Biochemist: What are the two sequences?

The target is methylated-DNA--[protein]-cysteine S-methyltransferase from Catenibacterium, possibly just one domain of it: MEYIKKYQSPIGNITMASDGESLIGLWFEDDKYYADILKEPVEQDLPVFDQTIAWLNLYFDGIVPNFCPPIKMQGTPFQRMIWTIIQHIPYGETITYGDIAKAIAKYGNKKEMSAQAVGGAIGHNHIALIIPSHRVIGSKGNLKGYASGVEKKKKLLLFEKASVINSSMRIDTRLA

The starting design is a 71-residue minibinder: SKEAREEVAALPAEILKNPKRTQKEIIQLLKEEKAKSTDPEVKALLQDLIDKSEEQNPNEARIILILFIMQ

Folding the sequences together gives this model.
Amino acid sequence: MEYIKKYQSPIGNITMASDGESLIGLWFEDDKYYADILKEPVEQDLPVFDQTIAWLNLYFDGIVPNFCPPIKMQGTPFQRMIWTIIQHIPYGETITYGDIAKAIAKYGNKKEMSAQAVGGAIGHNHIALIIPSHRVIGSKGNLKGYASGVEKKKKLLLFEKASVINSSMRIDTRLA
Amino acid sequence: SKEAREEVAALPAEILKNPKRTQKEIIQLLKEEKAKSTDPEVKALLQDLIDKSEEQNPNEARIILILFIMQ
């Protein structure tokens, strides 16, 4: 059974989805692949949605959540590898598609890995924000793309940077 | 072996907890663990991680560790 719940964020409406126990989807409504894994979802309250809402409330308050709702990555083995890698990108930081491609090639003793294949997997992320695909960028600061559009990606990145700066300034002011 | 990989994986997992670690710090921690071990299989796995990480930037080195843990 597939369940959904809506969430109103400062930068657009979000739909969350679950199989009853784990979060399987989190999309802005303008996401290119919005709800593509769902067939006949039913709107219903669930404990996992309460946890996801708590996470989203903290995130949009500029606070890094110290917990994660239970998630289930639905994809190919390659997609899940990429999504697991990007889960490790810290709040307010970025890595490049090239960083990922080079590391995978080196780990597998290959000359190269397709950055296009990496980008394809990142673009099919089903769980926005929690799997932070917006934190992967091109070289020289080029944002490249995002499932909900480059403008939203820019807003998310600027928001995270501002939150880190504001937290550091408050801490520095109190210590001074 | 599976047992050796699981033993080694504890160090990458601990390293990844601090996202501010430099590439040099990552390599140093791997070398220190290699020096402590008497198991040739563990030493070989750690040397492979060292070799793969030495010519990478910190982001690439961290991704190498993630990939090792996932195997």
């Amino acid at each position: 059974m597939e369940y959904i719940k809506k969430y109103q964020s400062p930068i657009g409406n979000i739909t969350m989805a679950s199989d009853g126990e784990s979060l399987i989807g989190l999309w802005f409504e303008d996401d290119k692949y919005y709800a593509d894994i769902l067939k006949e979802p039913v709107e219903q309250d669930l404990p996992v949605f309460d946890q996801t809402i708590a996470w989203l409330n903290l995130y949009f308050d500029g606070i890094v959540p110290n917990f994660c709702p239970p998630i289930k990555m639905q994809g190919t083995p390659f997609q899940r590898m990429i999504w697991t890698i990007i889960q490790h990108i810290p709040y307010g930081e970025t890595i490049t598609y090239g960083d990922i491609a080079k590391a995978i090639a080196k780990y597998g003793n290959k000359k190269e890995m397709s950055a296009q294949a990496v980008g394809g997997a990142i673009g099919h992320n089903h769980i926005a924000l929690i799997i932070p695909s917006h934190r992967v960028i091109g070289s020289k600061g080029n944002l490249k793309g995002y499932a909900s559009g480059v403008e939203k990606k820019k807003k998310l990145l600027l928001f995270e940077k501002a939150s880190v700066i504001n937290s550091s300034m408050r801490i520095d002011t109190r210590l001074a | 072996s599976k047992e050796a990989r699981e033993e080694v994986a504890a160090l990458p997992a601990e390293i990844l907890k601090n996202p501010k670690r430099t590439q040099k710090e990552i390599i140093q921690l791997l070398k220190e663990e290699k020096a402590k071990s008497t198991d040739p299989e563990v030493k070989a796995l750690l040397q492979d991680l060292i070799d793969k990480s030495e010519e990478q930037n910190p982001n690439e080195a961290r991704i190498i560790l993630i990939l090792f843990i996932m195997q």

Where do they meet?

Structural biologist: Mainly along the binder's fourth helix. The target offers a helical surface with nonpolar M81, I85, I100, A103 and I104, along with T84, H88, D99, K102, K106 and Y107, plus loop residues such as P90 and I95. Residues numbered above 71 are always the target's, and the lower ones we discuss are the binder's. Every structure and outcome here is computed, and none is measured. Each trial edits the best design so far, the parent, and is compared with it.

Biochemist: What does I63→L do?

Structural biologist: It is predicted to diminish binding greatly. I63, on the fourth helix, rests against the target's I85, D99, I100 and A103. Leucine keeps the last three but trades I85 for I95. The two side chains are equally large and similarly greasy, so the problem is probably shape: leucine branches farther from the backbone. A new salt bridge from the binder's E55 to K106 doesn't rescue it, and the starting design remains the parent.

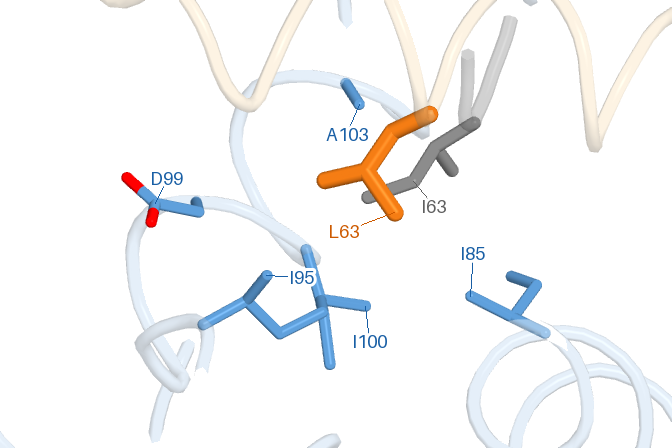
I63→L among target I85, I95, D99, I100 and A103, with the old side chain gray, the new one orange and target residues blue. The close-ups each come from a single predicted structure, whose polar contacts are dashed; only those that persist from model to model count as bonds in the text.

Biochemist: And E55→D?

Structural biologist: That is predicted to boost binding. Position 55 lies in the loop before the fourth helix, and neither glutamate nor aspartate holds a steady contact with the target in this comparison, so the contacts don't explain the gain. The shorter side chain might suit the loop's conformation, but that is a guess. The D55 design becomes the parent.

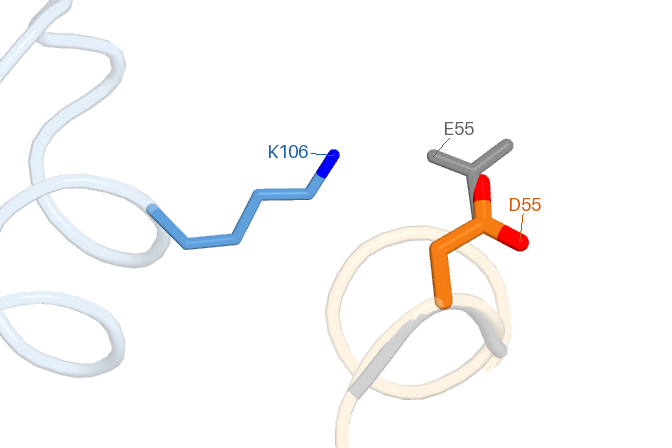
E55→D, shown with target K106.

Biochemist: What about I66→E?

Structural biologist: This edit is predicted to diminish binding. I66, also on the fourth helix, lies against the target's I85 and H88. Glutamate stays beside H88 and hydrogen-bonds to it, but lets go of I85. A polar bond seems a poor exchange for nonpolar packing here, so I66 stays.

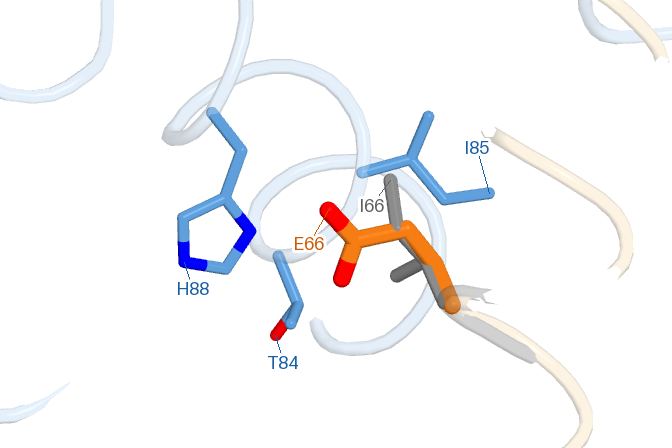
I66→E beside target T84, I85 and H88.

Biochemist: How does N59→S fare?

Structural biologist: It too is predicted to diminish binding. Near the start of the fourth helix, N59 touches the target's I95 and D99 and hydrogen-bonds to D99. Serine keeps only I95, probably because it is too short to reach the carboxylate. The parent is unchanged.

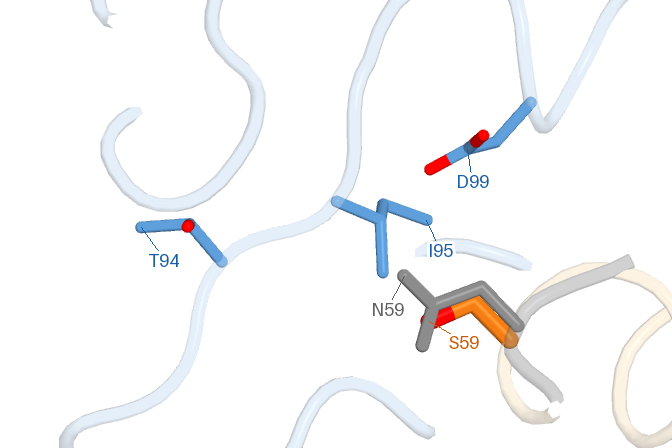
N59→S with target T94, I95 and D99.

Biochemist: And N59→D?

Structural biologist: Again the edit is predicted to diminish binding, and is dropped. Aspartate has nearly asparagine's shape and still touches I95, but it lacks the amide that donates a hydrogen bond, and it sets a negative charge next to the target's D99. The binder's I63 also loses touch with D99. Shape alone appears insufficient at this position.

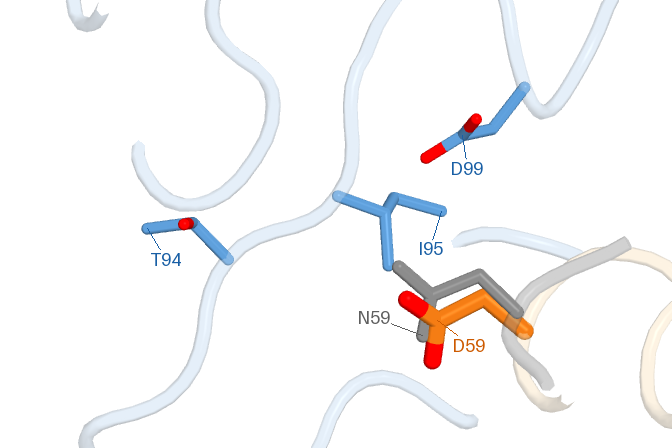
N59→D with target T94, I95 and D99.

Biochemist: What happens with I63→V?

Structural biologist: It is predicted to leave binding about the same, so the parent keeps isoleucine. Valine holds on to the target's I85 and A103 while giving up D99 and I100. Like isoleucine, and unlike leucine, it branches at the beta carbon, right next to the backbone. That suggests the branching matters more than the extra reach.

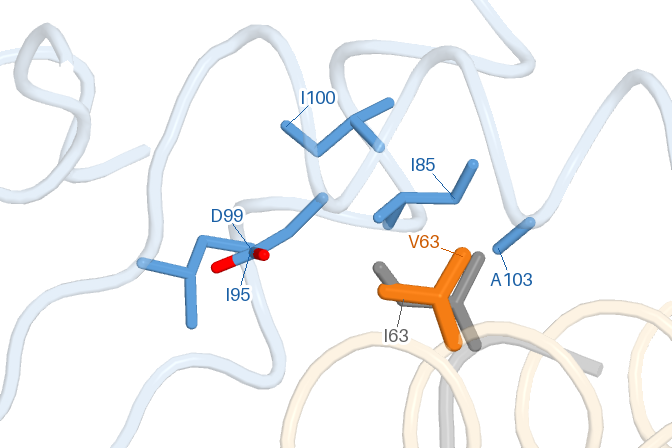
I63→V among target I85, I95, D99, I100 and A103.

Biochemist: What about Q56→W?

Structural biologist: That is predicted to diminish binding sharply. In the parent, this loop glutamine leans on the target's K106, whereas tryptophan finds no lasting contact. Elsewhere, the binder's E60 and I63 come away from D99, and Q71 from Y107. The bulky ring may disturb the loop and shift how the helix sits. D55 gains a salt bridge to K106, but the edit is discarded.

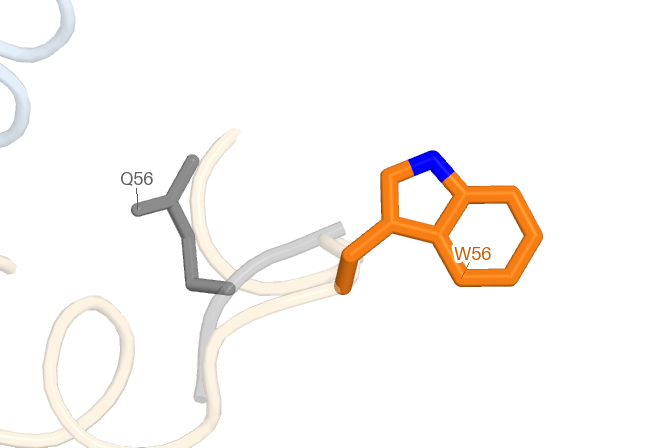
Q56→W, with the old binder laid onto the new pose and no target residue near enough to draw.

Biochemist: How does N59→K turn out?

Structural biologist: Lysine is predicted to diminish binding, so N59 stays. A positive charge might seem a natural partner for D99, but this one hydrogen-bonds to the backbone of the target's T94 instead, while still touching I95. Serine, aspartate and lysine all forfeit the hydrogen bond to D99, which points to that bond as asparagine's contribution.

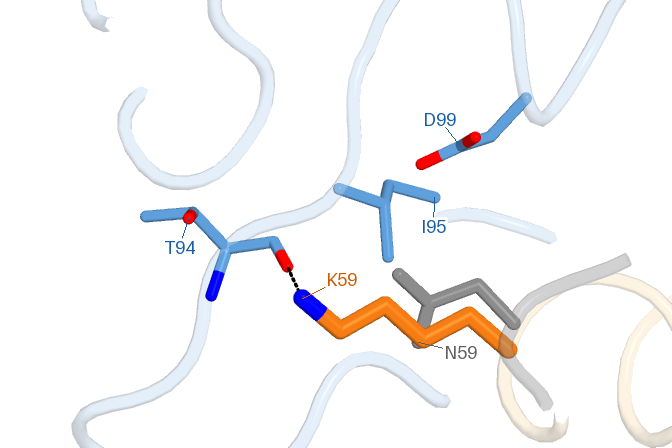
N59→K with target T94, I95 and D99.

Biochemist: And A44→E?

Structural biologist: It is predicted to make no real difference to binding. Position 44 is on the third helix, and neither residue engages the target consistently. The added charge seems to be tolerated away from the interface, but it isn't carried forward.

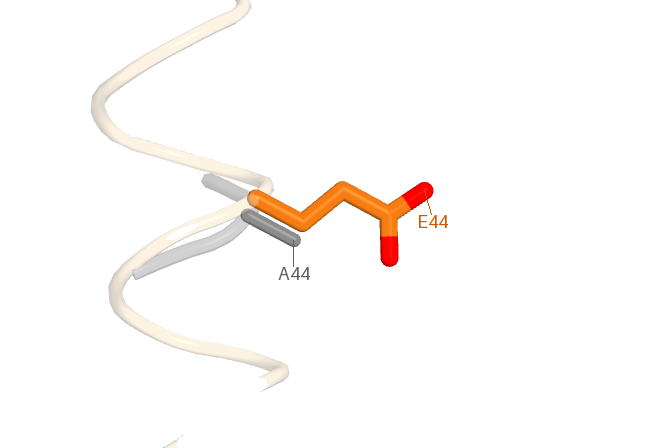
A44→E, with no target residue close enough to be drawn.

Biochemist: What does I63→F do?

Structural biologist: Phenylalanine is predicted to diminish binding by a wide margin. It keeps the target's I85, I100 and A103, adds I95 and loses D99. Nearby, N59 loses its hydrogen bond to D99, and E60 leaves K102. The ring probably crowds its neighbours out of position. Since it does touch I85, that contact alone can't account for the pattern at 63; a compact, beta-branched shape fits all the variants better. I63 is retained.

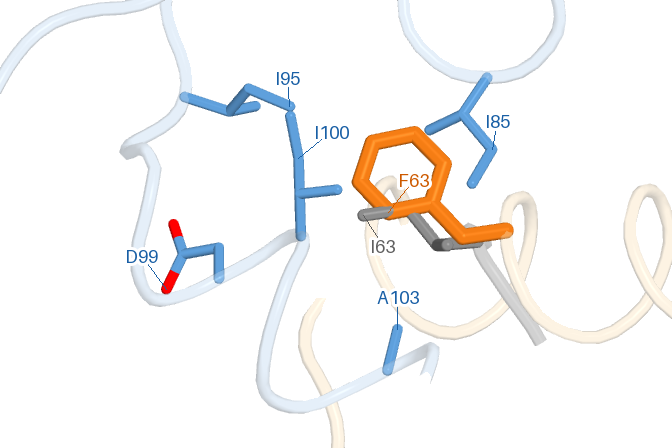
I63→F among target I85, I95, D99, I100 and A103.

Biochemist: What about K52→E?

Structural biologist: The charge reversal is predicted to diminish binding greatly. K52, on the third helix, lies along the target's K106 and Y107, and glutamate keeps only Y107. One might expect an acid to pair with K106, but no salt bridge forms. Lysine's long hydrocarbon stem may be what counts, although one substitution can't separate length from charge. The parent keeps K52.

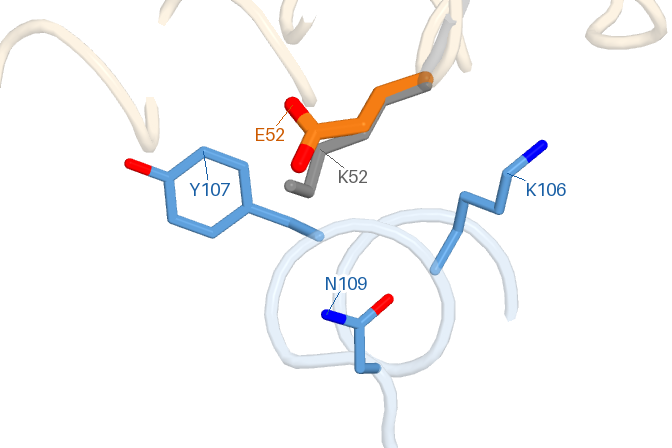
K52→E near target K106, Y107 and N109.

Biochemist: And P19→G?

Structural biologist: That is predicted to leave binding essentially unchanged. This loop proline rests on the target's P90, while glycine only grazes P90 and E93. The contact appears to contribute little, and the parent stands.

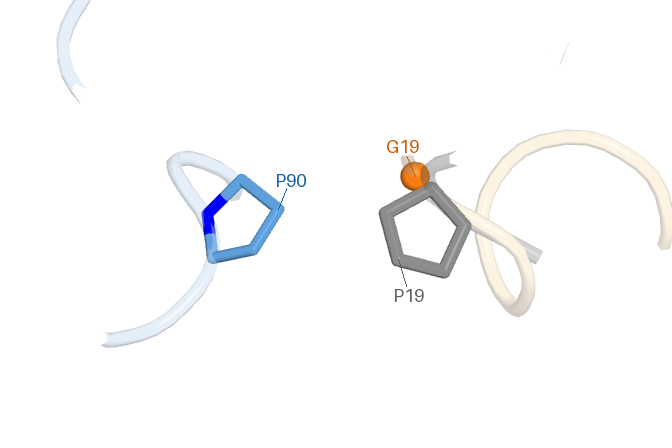
P19→G beside target P90.

Biochemist: How does L67→F fare?

Structural biologist: It is predicted to diminish binding severely. From the fourth helix, L67 nestles among the target's M81, I85, I104 and Y107. Phenylalanine loses I85 and gains no new partner. A rigid, flat ring probably fits this hollow less well than leucine's branched tip, so L67 stays.

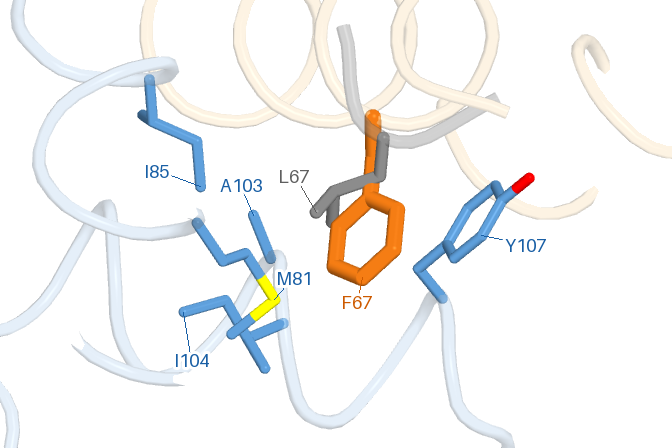
L67→F among target M81, I85, A103, I104 and Y107.

Biochemist: What happens with R5→N?

Structural biologist: This one is predicted to have little effect on binding. R5 reaches from the first helix to hydrogen-bond with the target's Y107. The shorter asparagine makes no steady contact, and the binder's Q71 also slips off Y107. Both interactions look dispensable, though with nothing gained the parent keeps R5.

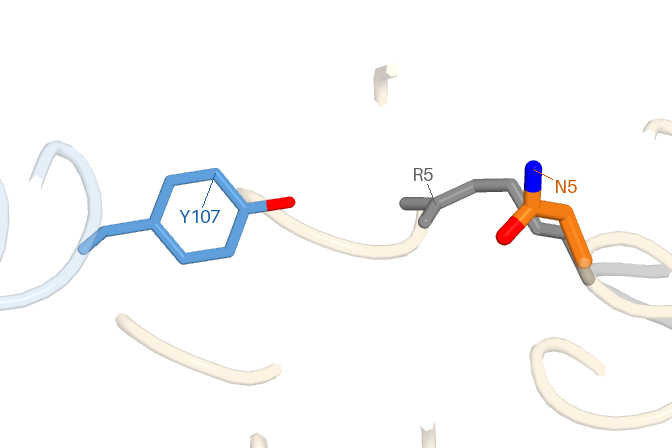
R5→N with target Y107.

Biochemist: And I66→S?

Structural biologist: Serine is predicted to diminish binding greatly, and is not kept. It still touches the target's I85 and hydrogen-bonds to H88, but offers far less nonpolar surface than isoleucine. Contacts shift elsewhere too: the binder gains some with H88 and K106, while N59 loses its hold on D99. Both polar replacements at 66 bond to H88 and both fare worse, suggesting that this position needs hydrophobic bulk.

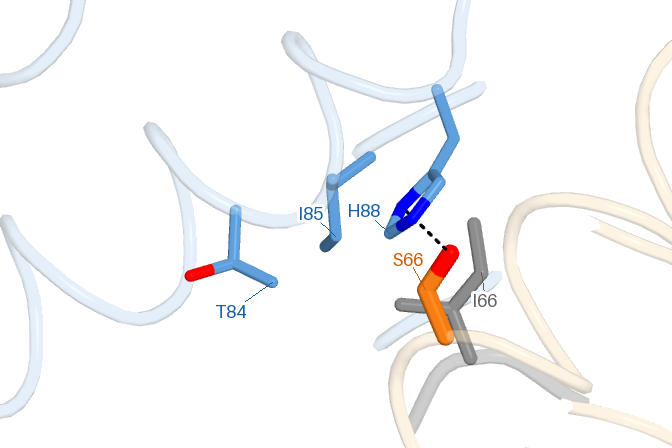
I66→S beside target T84, I85 and H88.

Biochemist: What about E60→Q?

Structural biologist: It is predicted to boost binding. E60, early in the fourth helix, touches the target's D99 and K102, which puts two negative charges close together. Glutamine is about the same size but neutral. It hydrogen-bonds to D99, stays packed against it, and touches A103 in place of K102. Turning a repulsion into a hydrogen bond is the likely reason for the gain. D55 also forms a salt bridge with K106, and the binder's F68 meets Y107, though both contacts turn up in losing variants as well. The edit is carried forward.

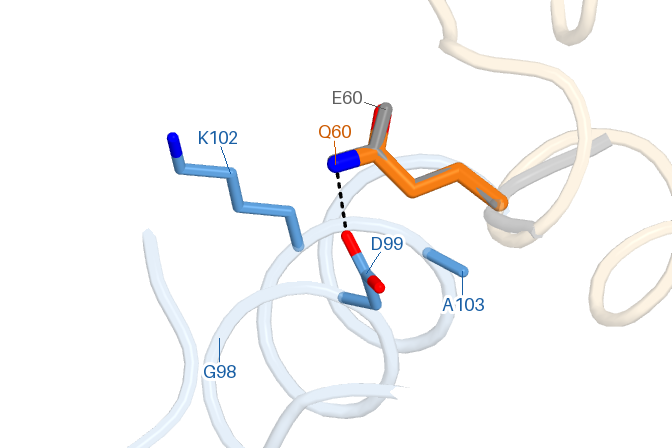
E60→Q near target G98, D99, K102 and A103.

Biochemist: Which design comes out best overall?

Structural biologist: The one carrying E55→D and E60→Q. It is predicted to bind far better than the starting design, and its interface is modelled with confidence.

Its sequence is: SKEAREEVAALPAEILKNPKRTQKEIIQLLKEEKAKSTDPEVKALLQDLIDKSEDQNPNQARIILILFIMQ

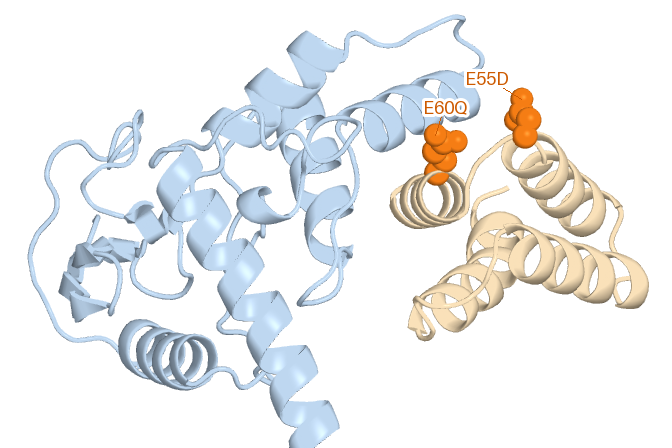
The whole final complex, with the target pale blue, the binder pale orange and the side chains that differ from the start as orange spheres.

Biochemist: So what does this target want from a binder?

Structural biologist: The predictions favor a helix with closely fitted aliphatic side chains over the target's nonpolar patch: isoleucine or valine at 63, isoleucine at 66 and leucine at 67. I64 and M70 extend that surface, though neither is tested. Next to the target's D99, they favor neutral amides that donate hydrogen bonds, N59 and Q60. Around K106, they favor K52, Q56 and aspartate at 55, although the reason for that last preference is uncertain. Positions 5, 19 and 44 tolerate the changes tried.

The things to avoid are acids beside D99, serine or lysine at 59, leucine at 63, aromatic rings at 56, 63 or 67, glutamate at 52, and polar residues at 66, even ones that hydrogen-bond to H88.